A tryptophan lies among the aromatic and aliphatic side chains that line the binding site of our target, the FKBP-type PPIase domain of FK506-binding protein 2 from Podospora anserina. The binder is a nanobody of 116 residues.

Target sequence: GDKINVHYKGTLKSNGEKFDSSYDRQSPFSFKLGAGMVIKGWDEGLVDMCIGEKRTLTIGPSYGYGDRNVGPIPAGSTLVFETELVGIE

Starting binder: QLQLVESGGGLVQAGGSLRLSCTASGSTWAMGWFRQGPGKEREFVAYIYFNGGIIYYADSVKGRFTISRDNAKNTLYLQMNSLKSEDTAVYYCAAKKSIVQPNPVWGKGTRVTVSS

In silico complex, binder last:
């Protein structure tokens, strides 16, 4: 339920290719955890993080984007996110 | 809350040019333009990522439209050249702050009318 501030780097598991990073923008991403504002793998995988904690999430398609192509993410992709909780609001 | 404000729409003769702008209230991972013509569903026009390294255009606008962004101003541009009557539509800015957001945020749209 908390609004959290997260830095992250996302890559495709299949080839290691980066598709997004908040570090590139020098701006963490803020959202309300558990509220459906992000993919399911994030809402479930970031529960109980402490400020300063780093966590790697490996997210299969059912908890990500499934069979849909989304920008640089092919249908059926498994996603790897390296996350860092930088704040709670 | 990410907010998007479009501008630059108007009436233009076929063969003419128009430049649309969209200012975001904050940094975004990706921004793009969609359009909805009379009696049609909203369709993709162009999309650009923060790094500027990947730009994608709908086939119907390739070679005529150029998308660009100014990350310092959080502003997206669409330069539309060689306009045709079929380009008449409401043009919507869309953006995601992060790939992990399943749905983009939409602007209110700006109307482009191409007369012959």
């Amino acid at each position: 339920g908390d609004k959290i501030n997260v830095h992250y780097k996302g890559t495709l598991k299949s080839n290691g290719e980066k598709f997004d990073s908040s570090y590139d923008r020098q701006s963490p991403f803020s959202f309300k955890l558990g509220a459906g504002m992000v993919i399911k793998g994030w809402d479930e995988g970031l529960v109980d993080m402490c400020i300063g904690e780093k966590r790697t999430l490996t997210i299969g398609p059912s908890y990500g984007y499934g069979d849909r192509n989304v920008g640089p993410i092919p249908a059926g992709s498994t996603l790897v996110f390296e996350t860092e909780l930088v704040g709670i609001e | 809350q990410l907010q998007l404000v479009e501008s630059g729409g108007g009436l233009v003769q076929a063969g003419g040019s128009l430049r649309l702008s969209c200012t975001a209230s904050g940094s975004t991972w990706a921004m793009g333009w969609f359009r909805q013509g009379p009696g049609k569903e909203r369709e993709f026009v162009a999309y650009i990522y923060f790094n500027g390294g990947i730009i994608y255009y709908a086939d119907s606008v390739k070679g005529r439209f150029t998308i660009s962004r100014d990350n310092a101003k959080n502003t997206l541009y669409l330069q539309m050249n060689s306009l045709k009557s079929e380009d008449t539509a409401v043009y919507y800015c869309a953006a995601k702050k992060s790939i992990v957001q399943p749905n983009p945020v939409w602007g209110k749209g700006t109307r482009v009318t191409v007369s012959s």

All structures and binding effects here are computed, not measured. Numbering is sequential along each chain and follows no antibody scheme. Every substitution is in the binder, and each mutant is made from the template, the best design so far, and compared with it.

Q: Binder S98 hydrogen-bonds to target Y8 and rests against target F29. Is S98N predicted to make a worse binder?

A: Yes, far worse, and the mutant cannot be placed reliably. The longer amide may not fit where the small hydroxyl does.

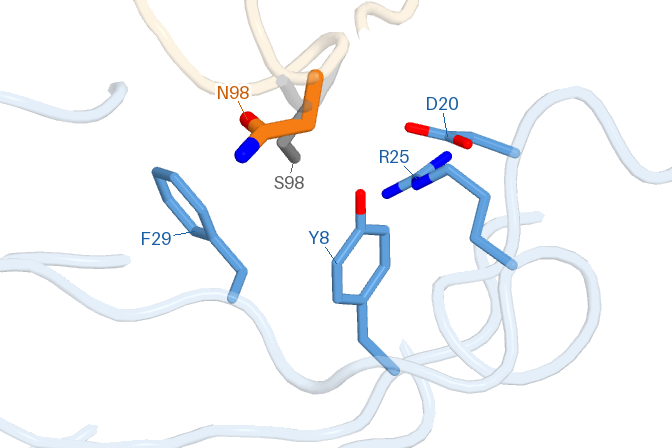
S98N near target Y8 and F29, with the old side chain gray, the new one orange and target residues blue. In every panel, a dashed line is a polar contact in that particular model; a bond that most other predictions lack is treated as absent in the text.

Q: Binder Q101 touches target F29, as S98 does, and its backbone bonds to target Y65. Is predicted binding lower or higher after S98T with Q101L?

A: Much lower. No dependable arrangement emerges, and this pair alone cannot tell us which substitution is responsible.

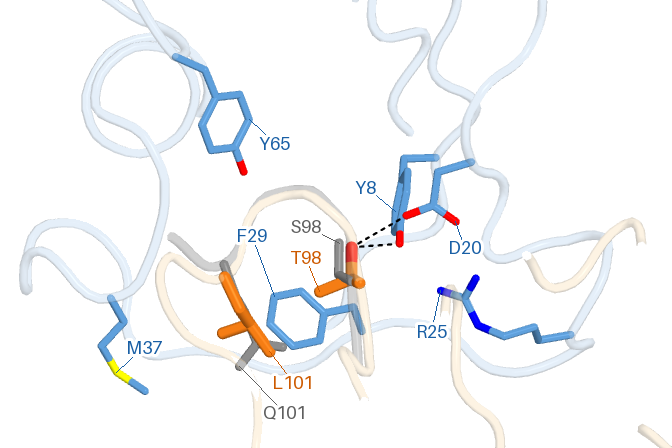
S98T and Q101L with target Y8, F29 and Y65.

Q: Binder K97 lies against target F29 and bonds through its backbone to target R25. With K97I, would the modelled complex be more or less stable?

A: About equally stable, so the template stays. Isoleucine keeps both contacts, suggesting that neither needs the lysine's charge.

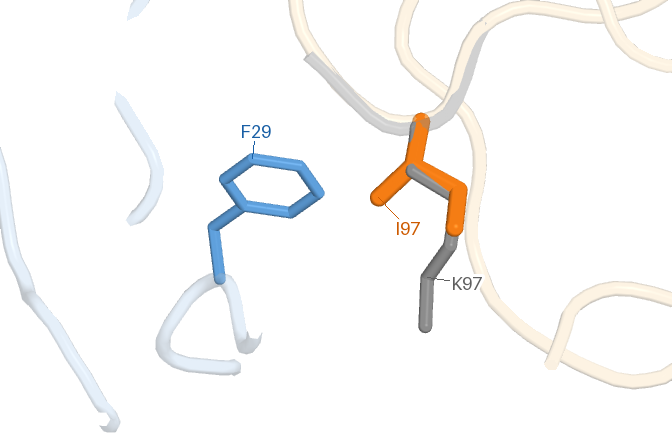
K97I beside target F29.

Q: Binder I99 touches target F19, D20, I73 and F81, with backbone bonds to D20 and Y65. Is I99Y expected to bind worse?

A: No, it is predicted to bind better and becomes the template. Tyrosine keeps those contacts and also presses against target Y65, V70 and L79. Elsewhere, binder W29 gains target I73, and binder I54 gains target P72. The benefit could come from the ring or from these neighboring adjustments.

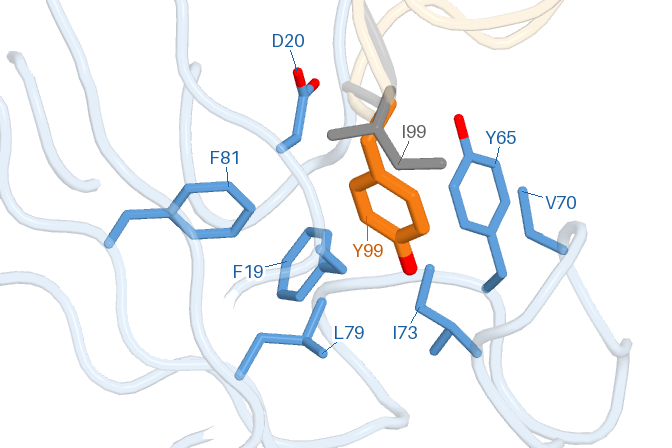
I99Y among target F19, Y65, V70, L79 and F81.

Q: Binder Y56 leans on target G71. Is computed binding lower or higher after Y56V?

A: Lower. Valine makes no lasting contact with the target, probably because it is too short to reach this loop.

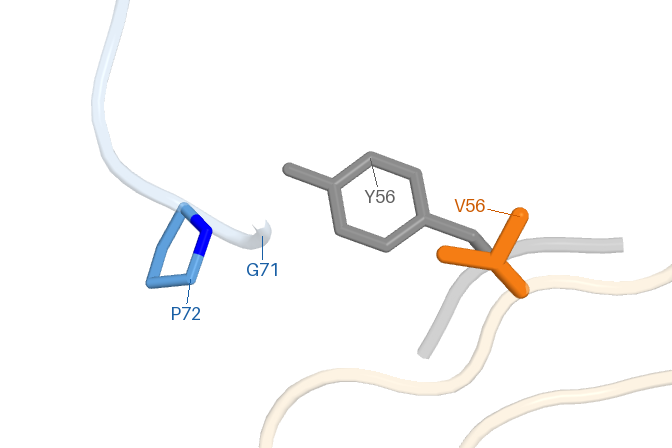
Y56V with target G71 and P72.

Q: If S98D replaced the serine that meets target Y8 and F29, would the predicted complex be more or less stable?

A: Much less stable, with no trustworthy binding geometry. A carboxylate is larger than a hydroxyl and likely costly to strip of water beside aromatic rings.

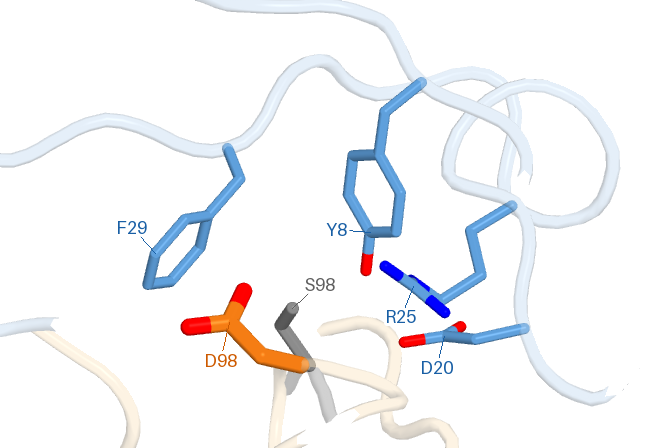
S98D laid onto the template's pose, near target Y8, D20 and F29.

Q: Binder V100 nestles among target F29, V38, I39, F81 and the tryptophan, W42, with backbone bonds to I39 and Y65. Is V100P predicted to bind worse?

A: Yes, far worse, and its placement is uncertain. Proline lacks an amide hydrogen and restricts the backbone, so it plausibly disrupts both the hydrogen bonding and the hydrophobic fit.

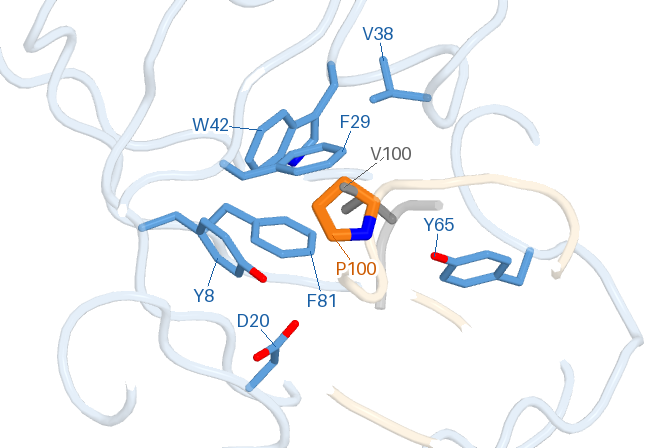
V100P among target F29, V38, W42 and F81.

Q: Binder Y99 contacts target F19, D20, Y65, V70, I73, L79 and F81. Is modelled binding lower or higher after Y99R?

A: Much lower, without a convincing complex. These mostly nonpolar surroundings probably accommodate a long, charged side chain poorly.

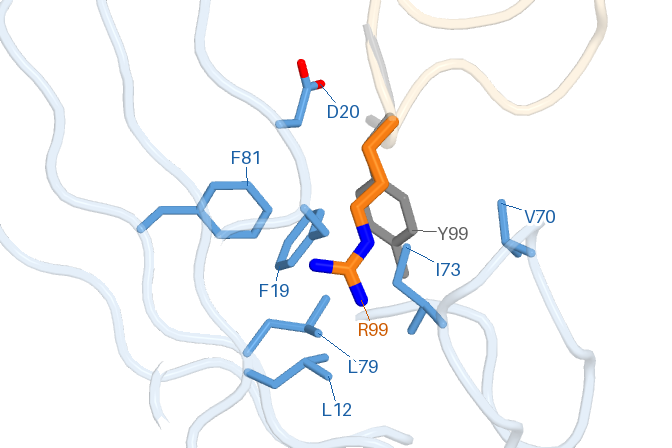
Y99R laid onto the template's pose, among target F19, I73, L79 and F81.

Q: Binder W29 bonds to the backbone of target F19 and touches D20, V70 and I73, while binder K97 meets target R25 and F29. Would W29Y with K97I make the computed complex more or less stable?

A: Far less stable, and no reliable structure results. Since K97I alone changes little, suspicion falls on W29Y, though the two may interact.

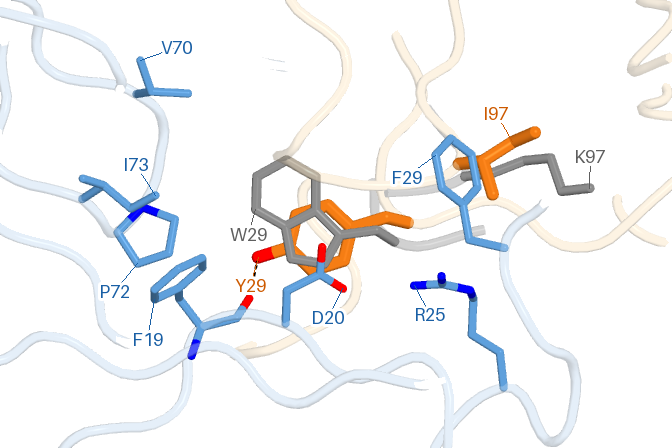
W29Y and K97I with target F19, D20, R25 and F29.

Q: Binder W29 and Y99 both reach target F19, D20, V70 and I73. Is a mutant with W29Y and Y99V expected to bind worse?

A: Yes, it is predicted to bind worse. Binder Y29 touches only target D20, losing the bond to F19. Binder V99 keeps its backbone bonds and touches target F19, D20 and F81. The lost bond may matter, but the two effects cannot be separated.

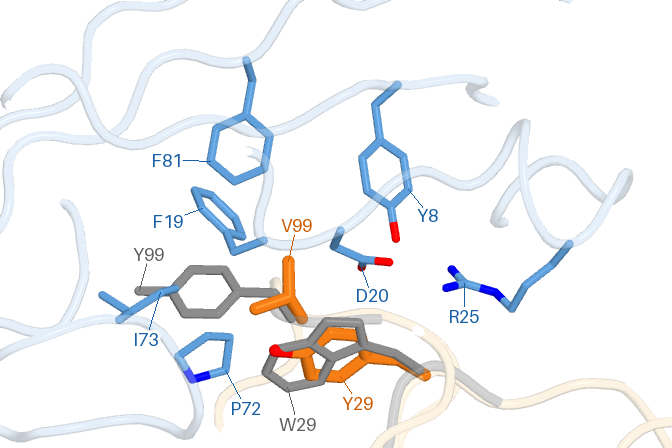
W29Y and Y99V with target F19, D20, I73 and F81.

Q: Is predicted binding lower or higher after W29H alone, which replaces the indole bonded to target F19?

A: Much lower, and the binder has no well-defined position. Histidine can also donate a hydrogen bond, but presumably lacks tryptophan's reach and broad surface.

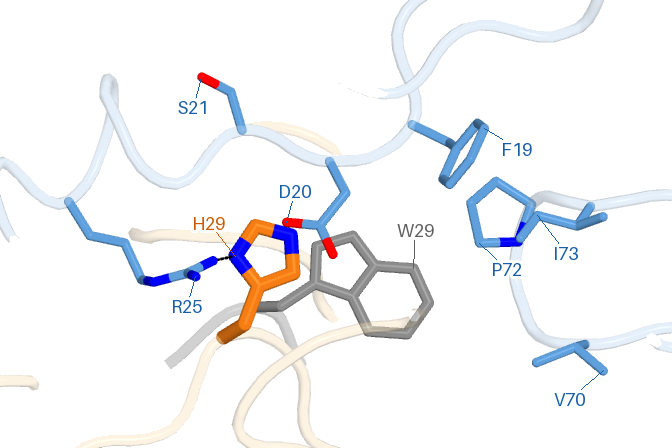
W29H near target F19, D20, V70 and I73.

Q: Binder P102 rests on target M37, V38 and Y65, and binder K97 on target F29. Would K97I with P102R make the modelled complex more or less stable?

A: Far less stable on this template. The geometry is too uncertain for contacts to explain why.

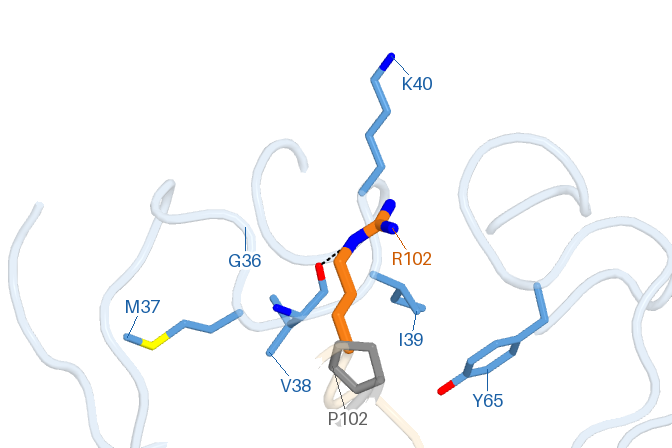
P102R near target G36, M37, V38 and Y65.

Q: Is P102F, replacing that same proline against target M37, V38 and Y65, predicted to make a worse binder?

A: No, about the same, and the template stays. Phenylalanine adds contacts with target G36 and I39 and a backbone bond to M37. Extra contacts need not improve a prediction.

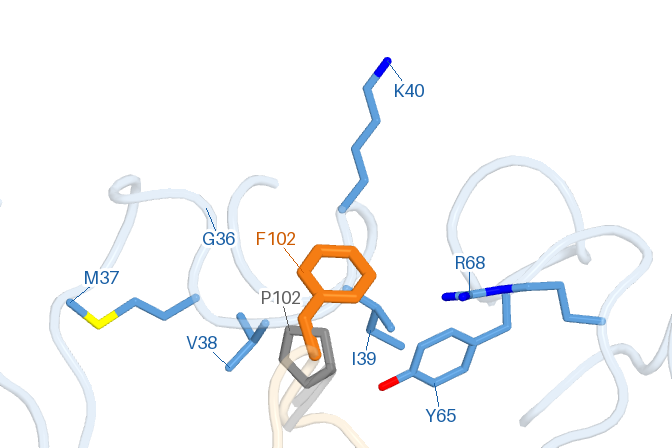
P102F with target G36, M37, V38, I39 and Y65.

Q: Binder Y99 spans the target surface from F19 and D20 to V70, L79 and F81. Is computed binding lower or higher after Y99A?

A: Higher, and this mutant becomes the template. Alanine touches only target F19 and D20 but keeps the backbone bonds to D20 and Y65, while binder W29 loses target I73. The contacts do not explain why alanine beats tyrosine when tyrosine beats isoleucine. Perhaps how the backbone settles matters more than filling space.

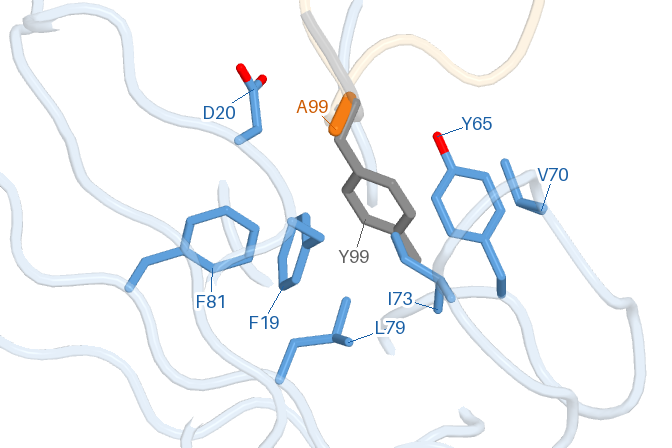
Y99A among target F19, D20, Y65 and F81.

Q: Binder S98 still bonds to target Y8 beside F29. With S98T alone, would the predicted complex be more or less stable?

A: Much less stable. Threonine touches both rings but loses the hydrogen bond, although binder W29 gains target V70. The added methyl probably turns the hydroxyl away, consistent with a tight space that also disfavors asparagine and aspartate.

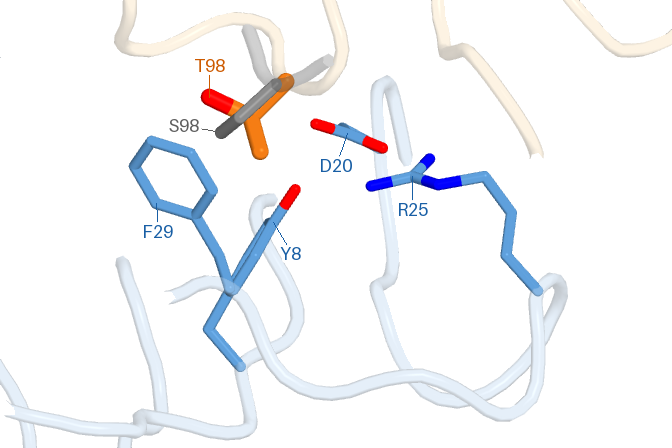
S98T beside target Y8 and F29.

Q: Binder P102 now touches only target V38, while binder K97 meets target R25 and F29. Is K97I with P102R expected to bind worse than this template?

A: No, it is predicted to bind better, and both substitutions are carried forward. I97 keeps the lysine's contacts. R102 lies along target G36, M37 and V38, bonding to the backbones of G36 and M37. Binder W29 and Y49 gain target V70, and binder N51 bonds to the backbone of target K18. Meanwhile binder F50 leaves target D24 and R25, and binder Y56 leaves target G71.

The same pair fares very badly when the binder carries Y99, so its effect depends on position 99. Alanine may give the loop room to shift.

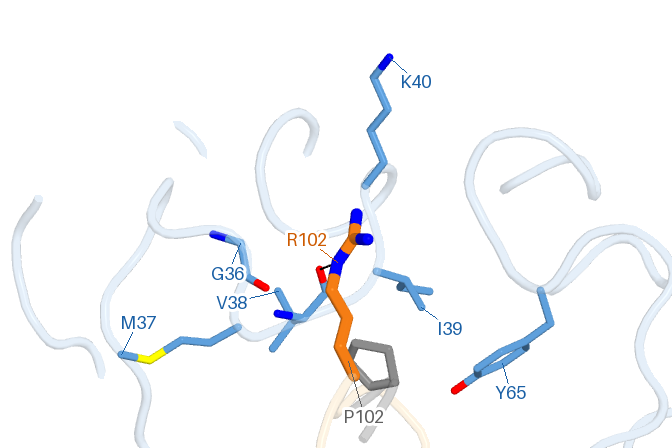
P102R with target G36, M37 and V38.

Q: Binder S27 touches target R25, and binder I54 touches target G71 and P72. Is modelled binding lower or higher after S27K with I54Q?

A: Neither; it is essentially the same, and the template stays. K27 still meets target R25, Q54 only grazes target P72, and binder Y56 regains target G71. These positions appear tolerant.

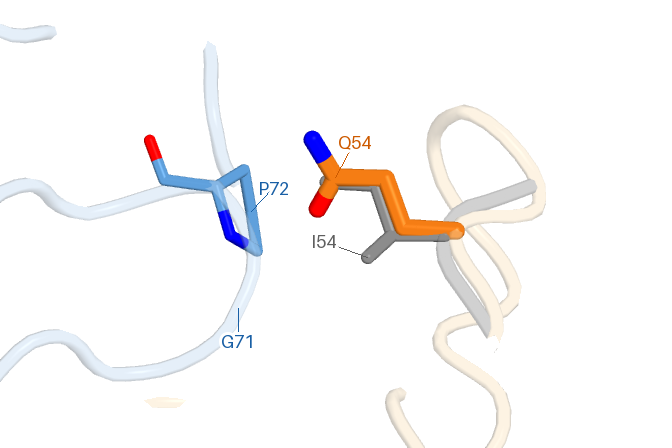
I54Q beside target G71 and P72.

Q: Binder S98 and Q101 both contact target F29, with the serine bonded to target Y8. Would S98Y with Q101W make the computed complex more or less stable?

A: Far less stable, with no credible placement. Crowding by the large rings is a likely cause, though neither substitution is tested alone.

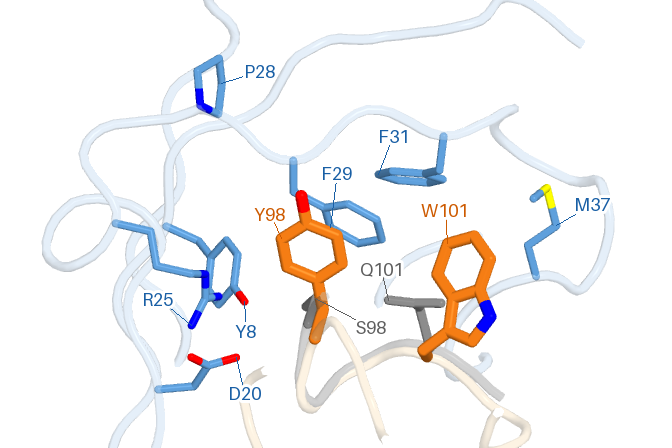
S98Y and Q101W with target Y8, F29 and M37.

The best design overall carries K97I, I99A and P102R relative to the start. It is predicted to bind far better than the starting binder, with moderate confidence in the modelled interface.

Final binder: QLQLVESGGGLVQAGGSLRLSCTASGSTWAMGWFRQGPGKEREFVAYIYFNGGIIYYADSVKGRFTISRDNAKNTLYLQMNSLKSEDTAVYYCAAKISAVQRNPVWGKGTRVTVSS

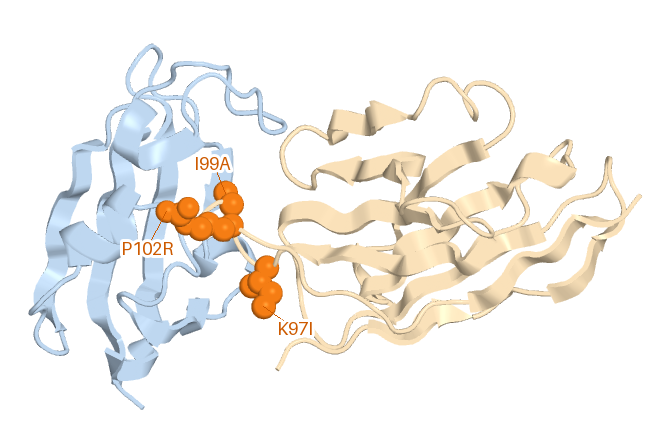
The final complex, with the target pale blue, the binder pale orange and side chains that differ from the start as orange spheres.

What does this target want from a binder? The predictions favor a loop from binder positions 97 to 102 that combines backbone hydrogen bonds with closely fitted side chains. They favor a small serine at 98 to bond with target Y8, and a hydrophobic valine at 100 against target W42, its backbone free to pair with target I39. Outside that loop, they favor tryptophan at 29 to reach the backbone of target F19.

Alanine does best of the residues tried at binder position 99, and with it in place, isoleucine at 97 together with arginine at 102 improves predicted binding. Positions 27 and 54 seem more forgiving. The predictions argue against larger residues at 98, arginine at 99, proline at 100, smaller rings at 29, shortening Y56 while it touches the target, and combining I97 and R102 with tyrosine at 99.